# Fitting a minibinder to a DUF4280 protein

A lone proline sits among the leucines and isoleucines on one face of our target, a DUF4280 domain-containing protein. Charged side chains flank this oily patch, and a three-helix minibinder of 93 residues lies across it. Every structure and binding effect described here is computed, not measured.

Target sequence: MEKNIRDGAIIYCTLGTCKSKLIIPKEKNARINGEGQAVISDNVVGVNITNFCSCTRSSPPIPCTPLIILKWQLADKKHKIEGELAILDKCILPCLNGGIIKIEKSGQIKE

Starting binder: GAIKKYKKRIVKNLTNISKIIKKLIEKMDDEDLIKSFKNDLTKYERKLYLKYAKTKDKNEAFRLKARLKILKKLKDFAEKRLAKMKEEEKKNQ

Predicted structure:
Amino acid sequence: MEKNIRDGAIIYCTLGTCKSKLIIPKEKNARINGEGQAVISDNVVGVNITNFCSCTRSSPPIPCTPLIILKWQLADKKHKIEGELAILDKCILPCLNGGIIKIEKSGQIKE
Amino acid sequence: GAIKKYKKRIVKNLTNISKIIKKLIEKMDDEDLIKSFKNDLTKYERKLYLKYAKTKDKNEAFRLKARLKILKKLKDFAEKRLAKMKEEEKKNQ
Repeated sequence: MEKNIRDGAIIYCTLGTCKSKLIIPKEKNARINGEGQAVISDNVVGVNITNFCSCTRSSPPIPCTPLIILKWQLADKKHKIEGELAILDKCILPCLNGGIIKIEKSGQIKE
Repeated sequence: GAIKKYKKRIVKNLTNISKIIKKLIEKMDDEDLIKSFKNDLTKYERKLYLKYAKTKDKNEAFRLKARLKILKKLKDFAEKRLAKMKEEEKKNQ
């Protein structure tokens, strides 16, 4: 059940109040069938990750301002795209504000 | 009151995520990944230290100091993991 993650994948945060999309810029070279493929370094706020609306680390919730300093975790060491580890649907991305970013849908399209 | 509850929640959230990150570090078996992780923490720590030195808002200073404390603990933990891996490699290979 491990799937490669593409541009437009649906991601969420365990403390977030909405879902978001993983963004892989078109200028990125790691593409399969014209779709950008995600690697573990696709963890940049304002490029790959926007926000998850509000954050429930506070009551009432406050705006989500993701604090990401780690690459995506739980990647398979043998699953690489152009020398960098690919993100799989099991991967997680910790936010230092307390949440865990997870993948809900891989962004893969039917044939 | 409310300020003390806010500060306790910040520390609780940082402590919880720190525990998860430590478990991830324990599962790492690639020295280059751990070294890269340490480098990322160091770069971010320097950015936070500069912000902490400039801030005059007491609440912001508390948040930055709490983050710096956790980053230092995570760096120490990653260093211990790296040292343990090097010892195991000498015995096995």

Each step makes substitutions in the parent, meaning the best binder so far.

## The far end of helix 1

Claim: p.Leu24Phe + p.Asp29Asn improves on the parent. The binder's Leu24 nestles against target Gln73, Leu74 and Ile92, while its Asp29 forms a salt bridge with target Lys77. Agree or disagree?

Prediction: disagree; it binds worse. No reliable pose emerges. The ring may be too bulky, or the lost charge may matter.

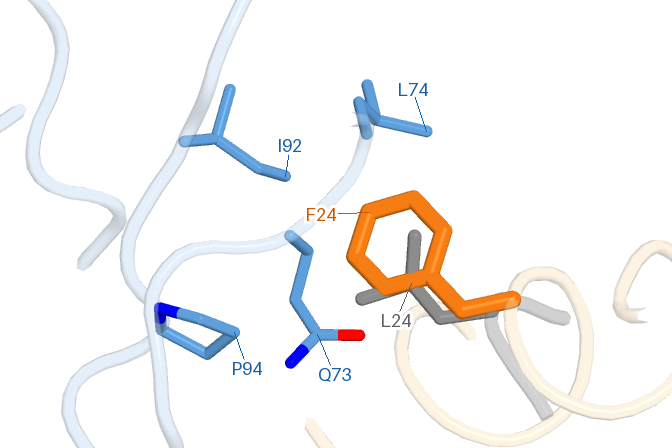
Here is p.Leu24Phe, old side chain gray and new orange, with target Gln73, Leu74, Ile92 and Pro94 in blue. Here and below, any dashes link polar atoms that lie close in one sampled model; some don't hold up in repeat predictions, and the text doesn't count them.

Is p.Leu24Arg + p.Asp40Pro a good or bad idea? It replaces the same leucine, plus an aspartate paired with target Lys71.

Prediction: bad idea; binding drops sharply. The binder finds no convincing position. Charge on an oily patch and a helix-breaking proline are both plausible causes.

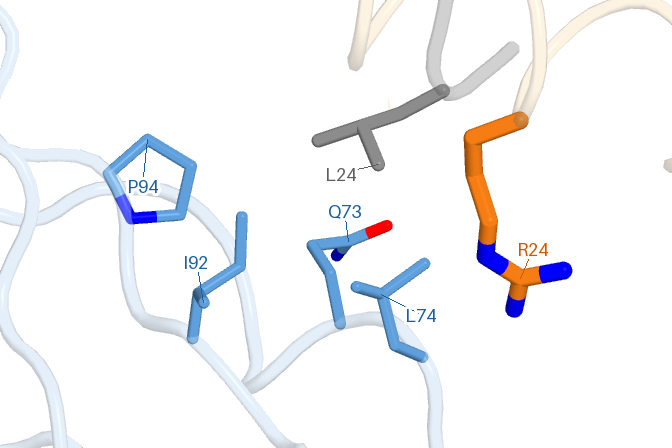
The p.Leu24Arg substitution beside target Gln73, Leu74, Ile92 and Pro94.

Does p.Leu24Val, changing only that contact with target Gln73, Leu74 and Ile92, make a poorer binder?

Prediction: yes, a poorer binder, with an uncertain pose. Valine is hydrophobic too, but shorter and less comfortable in a helix, so shape probably counts.

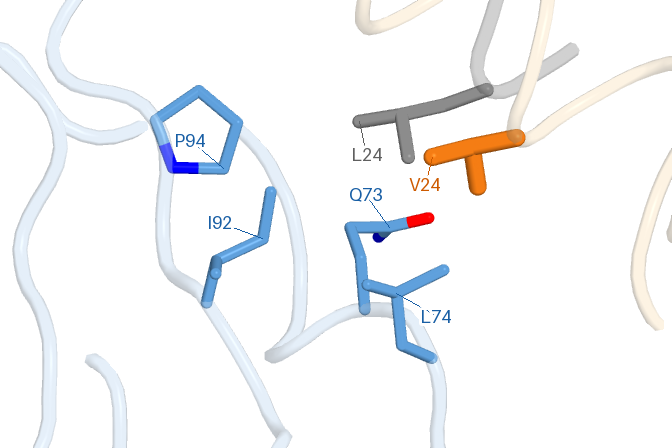
The p.Leu24Val substitution facing target Gln73, Leu74, Ile92 and Pro94.

## Helix 3 and its neighbour

Claim: p.Asp40Ile + p.Arg67Ile beats the parent. Binder Asp40 pairs with target Lys71, and binder Arg67 rests on target Leu67 and hydrogen-bonds to target Asn97. Agree or disagree?

Prediction: disagree; it binds far worse. There is no dependable structure to inspect. Isoleucine can make neither polar interaction, though the blame cannot be divided between the sites.

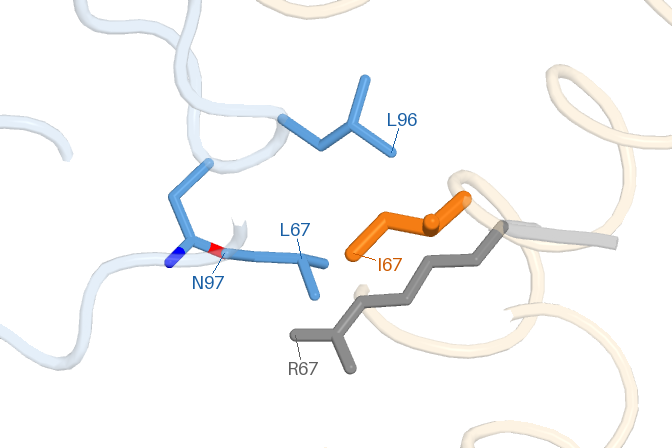
The p.Arg67Ile substitution near target Leu67, Leu96 and Asn97.

How about p.Asn59Met, at a helix 3 position with no lasting target contact: good idea or bad?

Prediction: good idea; affinity rises, and this becomes the parent. The methionine makes no lasting contact either. Elsewhere, binder Asp30 now touches target Lys77, and binder Arg67 loses its hydrogen bond. The contacts don't clearly explain the gain; methionine may simply suit the helix better.

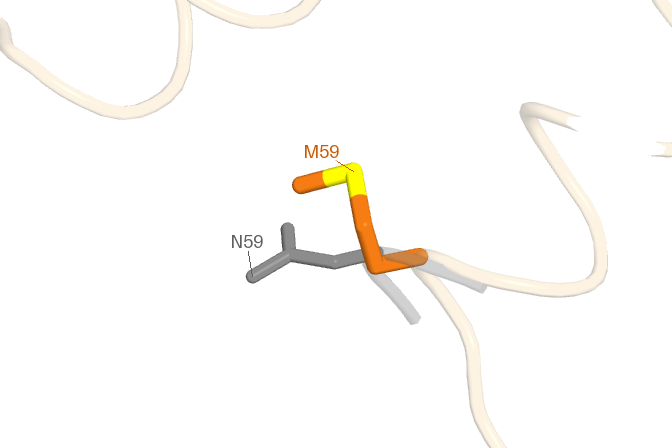
The p.Asn59Met substitution, with no target residue close enough to show.

## Around the central patch

Is p.Asn13Leu + p.Ile17Trp + p.Ile21Asp + p.Leu41Trp poorer than the parent? Binder Asn13 grazes target Arg57, Asn97 and Gly98, and binder Ile17 covers target Pro94, Leu96, Gly98 and Ile100. Binder Ile21 and Leu41 both meet target Leu70, with the former also reaching the proline.

Prediction: yes, a far poorer binder, lacking a credible pose. Two tryptophans could crowd the interface, and burying an aspartate is usually costly.

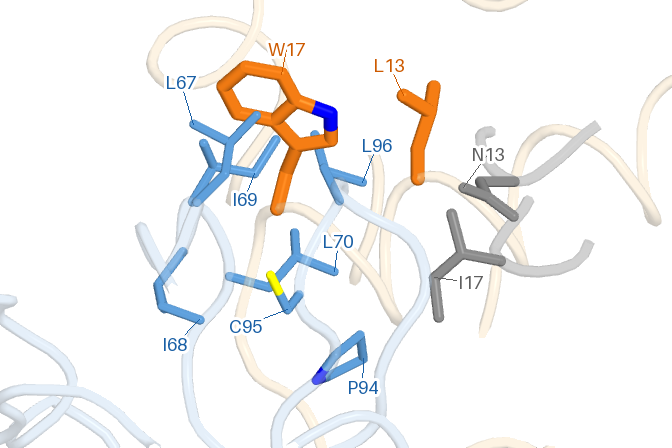
The p.Ile17Trp and p.Asn13Leu substitutions, laid onto the parent's pose, with target residues including Leu70, Pro94 and Leu96.

Claim: p.Ile20Arg, replacing a helix 1 contact with target Ile100, is an improvement. Agree or disagree?

Prediction: disagree; it binds much worse. Its placement is unresolved, but a long, positive side chain may be a poor partner for that isoleucine.

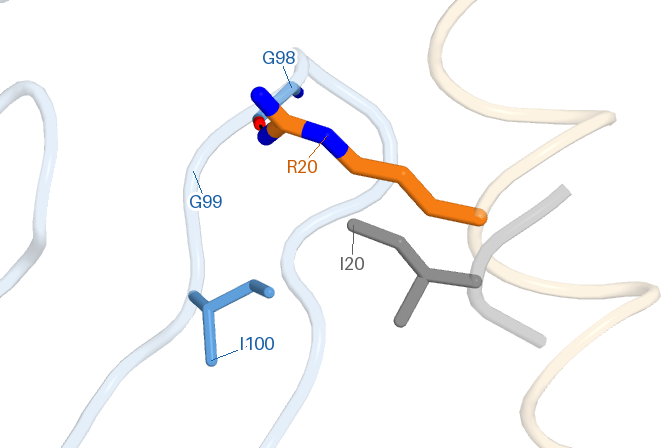
The p.Ile20Arg substitution beside target Gly98, Gly99 and Ile100.

Binder Leu14, on helix 1, only brushes target Leu96. So, p.Leu14Gln: good idea or bad?

Prediction: bad idea; binding drops. Glutamine keeps no steady hold on the target, and binder Arg9, Ile17 and Asp40 lose contact with target Ser58, Pro94 and Lys71, respectively. Such scattered losses suggest that the leucine helps seat the helices.

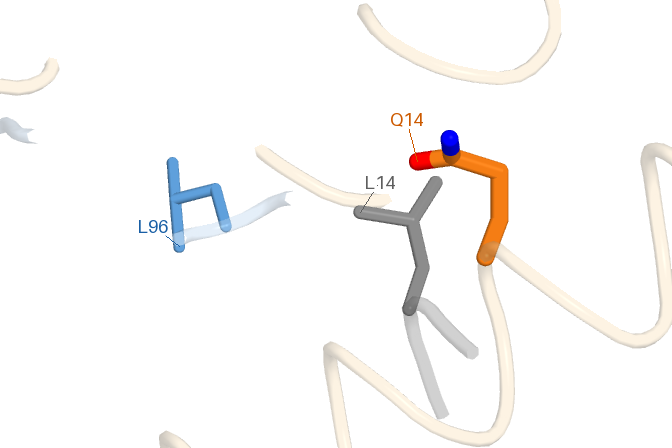
The p.Leu14Gln substitution next to target Leu96.

Does p.Arg67Lys make a poorer binder? In this parent, the arginine leans on target Leu67.

Prediction: yes, a far poorer binder, with no trustworthy pose. Both side chains are positive, so charge alone apparently isn't what this position supplies.

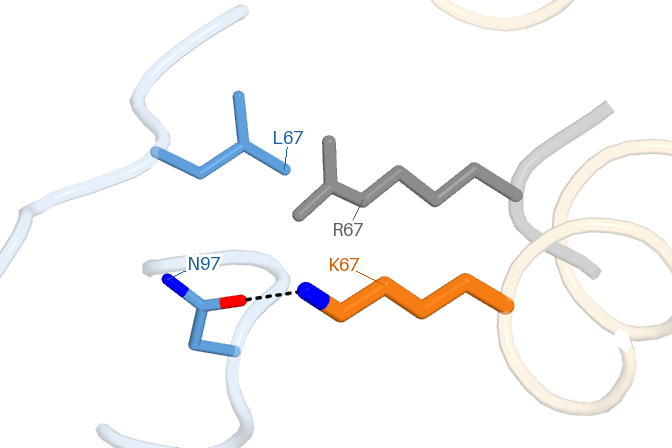
The p.Arg67Lys substitution with target Leu67 and Asn97.

Claim: p.Ile21Phe + p.Leu24Gly outdoes the parent. The isoleucine touches target Leu70 and Pro94, and the leucine touches target Gln73, Leu74 and Ile92. Agree or disagree?

Prediction: disagree; it binds far worse. No clear arrangement appears. Glycine removes a side chain and may loosen the helix, while the nearby ring may not fit.

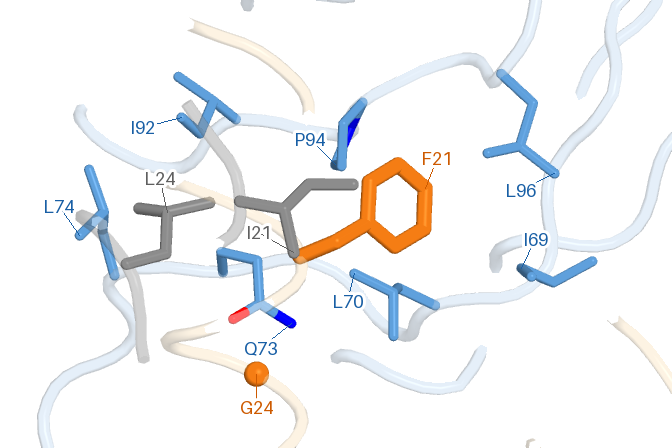
The p.Ile21Phe and p.Leu24Gly substitutions among target residues including Leu70, Leu74, Ile92 and Pro94.

What about p.Asn13Lys, where the asparagine skims target Arg57, Asn97 and Gly98: good idea or bad?

Prediction: bad idea; binding falls steeply. Repulsion from target Arg57 is one possibility, though the pose is too uncertain to tell.

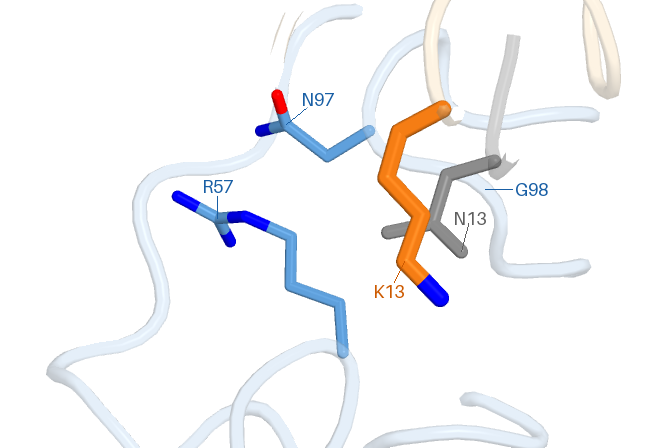
The p.Asn13Lys substitution near target Arg57, Asn97 and Gly98.

## Along helix 2

Is p.Phe37Met + p.Tyr44Phe poorer than the parent? Binder Phe37 sits on target Leu70, and binder Tyr44 on target Leu67 and Ile69.

Prediction: no, it is a far better binder, and the new parent. Both positions keep their partners, and binder Phe44 also reaches target Leu96. Binder Leu14 settles against that same leucine, binder Leu33 meets target Leu85, and binder Arg67 regains its hydrogen bond to target Asn97. Shedding a hydroxyl may suit this oily surface, and flexible methionine may allow a closer fit, but neither is tested alone.

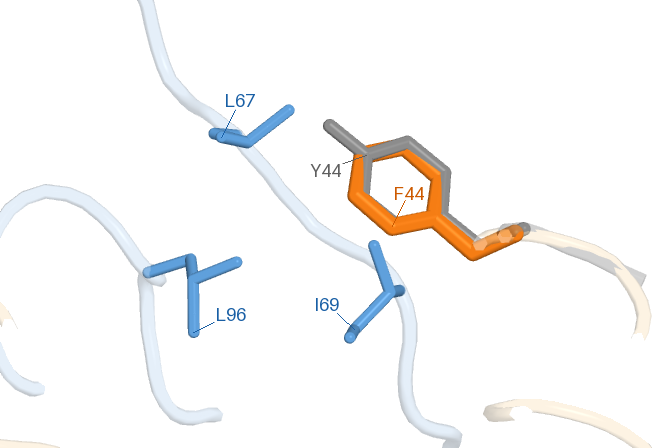
The p.Tyr44Phe substitution against target Leu67, Ile69 and Leu96.

Claim: p.Ile20Glu + p.Ser36Asp + p.Leu41Ile + p.Arg67Gln improves on the parent. In order, the old residues touch target Ile100, Lys71 (faintly), Leu70, and both Leu67 and Asn97. Agree or disagree?

Prediction: agree, it binds better, and all four substitutions carry forward. Binder Asp36 adds a second salt bridge to target Lys71, and binder Glu20 still lies against target Ile100, presumably through its carbon stem. Binder Ile41 and Gln67 make only glancing contacts. The new charge pair may outweigh those losses, though its share isn't isolated.

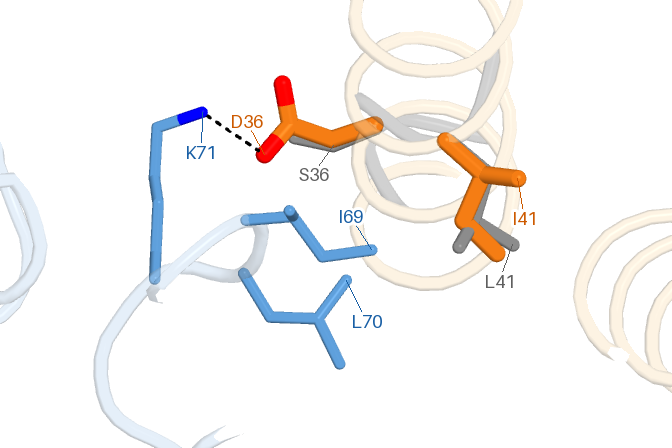
The p.Leu41Ile and p.Ser36Asp substitutions beside target Ile69, Leu70 and Lys71.

## The charged rim and what it surrounds

Is p.Arg9Thr + p.Ile17Thr + p.Leu24Tyr + p.Asp30Glu a good or bad idea? Binder Arg9 hydrogen-bonds to target Ser58, and binder Ile17 covers target Pro94, Leu96 and Gly98. The leucine holds target Gln73, Leu74 and Ile92, while the loop aspartate grazes target Lys77.

Prediction: bad idea; binding drops sharply. Binder Glu30 gains a salt bridge to target Lys77, and binder Thr17 and Asn13 hydrogen-bond to the target's backbone. However, binder Thr9, Thr17 and Tyr24 lose target Ser58, Pro94 and Gln73, respectively, although the tyrosine picks up the proline. New polar bonds seemingly cannot repay the disturbed fit.

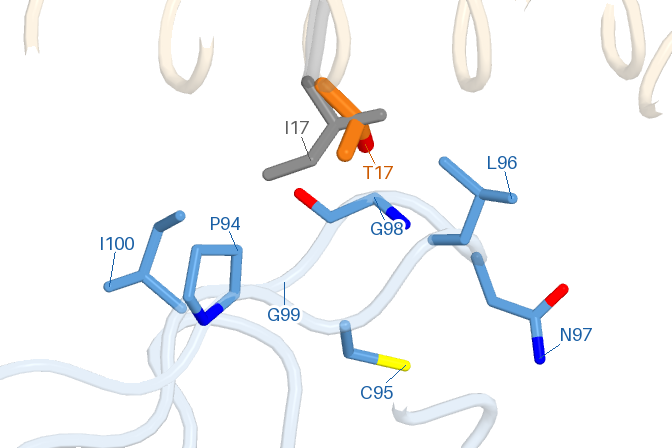
The p.Ile17Thr substitution over the target stretch from Pro94 to Ile100.

Is p.Leu14Asn + p.Asp30Glu + p.Asp40Ser + p.Phe44Tyr poorer than the parent? In order, the old residues meet target Leu96, Lys77 (lightly), Lys71, and both Leu67 and Ile69.

Prediction: yes, a poorer binder. Binder Glu30 again pairs with target Lys77, and the tyrosine keeps both ring contacts. But serine gives up a salt bridge, asparagine hardly reaches target Leu96, and binder Ile17 slips off target Pro94. Together, those losses probably dominate.

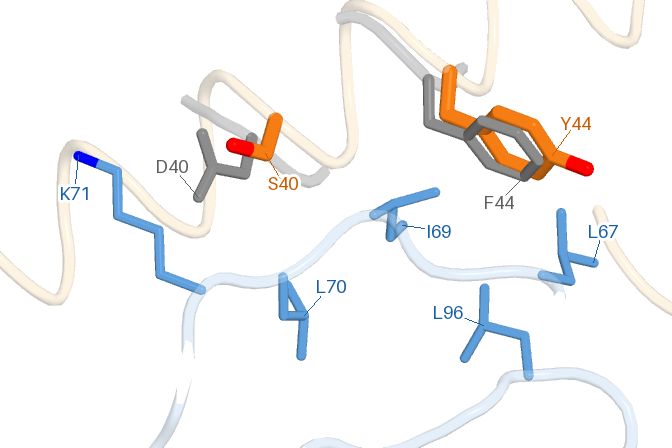
The p.Phe44Tyr and p.Asp40Ser substitutions with target Leu67, Ile69, Leu70, Lys71 and Leu96.

Claim: p.Arg9Ser + p.Glu20Met + p.Asp30Trp + p.Asp40Ile beats the parent. The outgoing residues contact target Ser58, Ile100, Lys77 (marginally) and Lys71, respectively. Agree or disagree?

Prediction: disagree; it binds far worse and cannot be placed with confidence. Removing the arginine's hydrogen bond and a salt bridge to target Lys71 may both contribute.

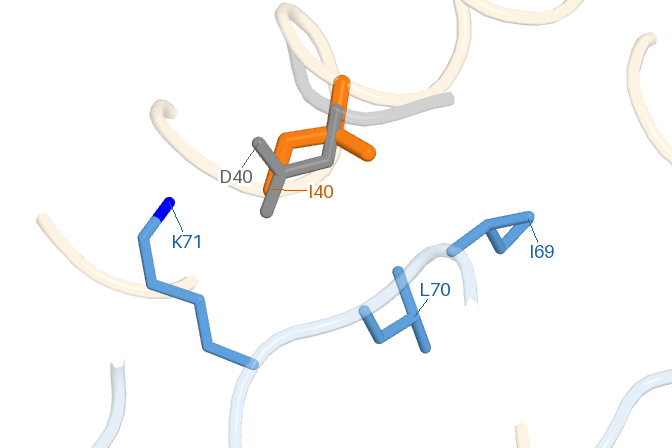
The p.Asp40Ile substitution, laid onto the parent's pose, near target Ile69, Leu70 and Lys71.

## What this target wants

The best design combines p.Ile20Glu + p.Ser36Asp + p.Phe37Met + p.Leu41Ile + p.Tyr44Phe + p.Asn59Met + p.Arg67Gln. Its interface is modelled confidently, and it is predicted to bind far better than the starting design.

Final binder: GAIKKYKKRIVKNLTNISKEIKKLIEKMDDEDLIKDMKNDITKFERKLYLKYAKTKDKMEAFRLKAQLKILKKLKDFAEKRLAKMKEEEKKNQ

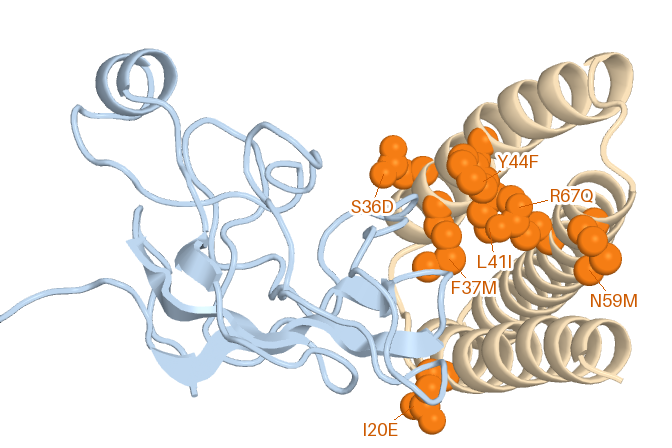
The whole final complex, target pale blue and binder pale orange, with side chains that differ from the start as orange spheres.

The predictions favor a closely fitted hydrophobic centre. Binder Leu14, Ile17, Ile21 and Leu24 supply aliphatic side chains around target Ile92, Pro94 and Leu96. Binder Met37 and Phe44, favored as a pair, cover target Leu67, Ile69 and Leu70, while binder Leu33 meets target Leu85.

At the rim, they favor acidic binder residues at 36 and 40 facing target Lys71, and binder Arg9 reaching target Ser58. Away from the contacts, methionine is preferred to asparagine at binder position 59.

Single substitutions argue against lysine at binder positions 13 and 67, glutamine at 14, arginine at 20 and valine at 24. Yet glutamate at 20 and glutamine at 67 are accepted in combination, so one unfavorable substitution need not rule out others at the same position.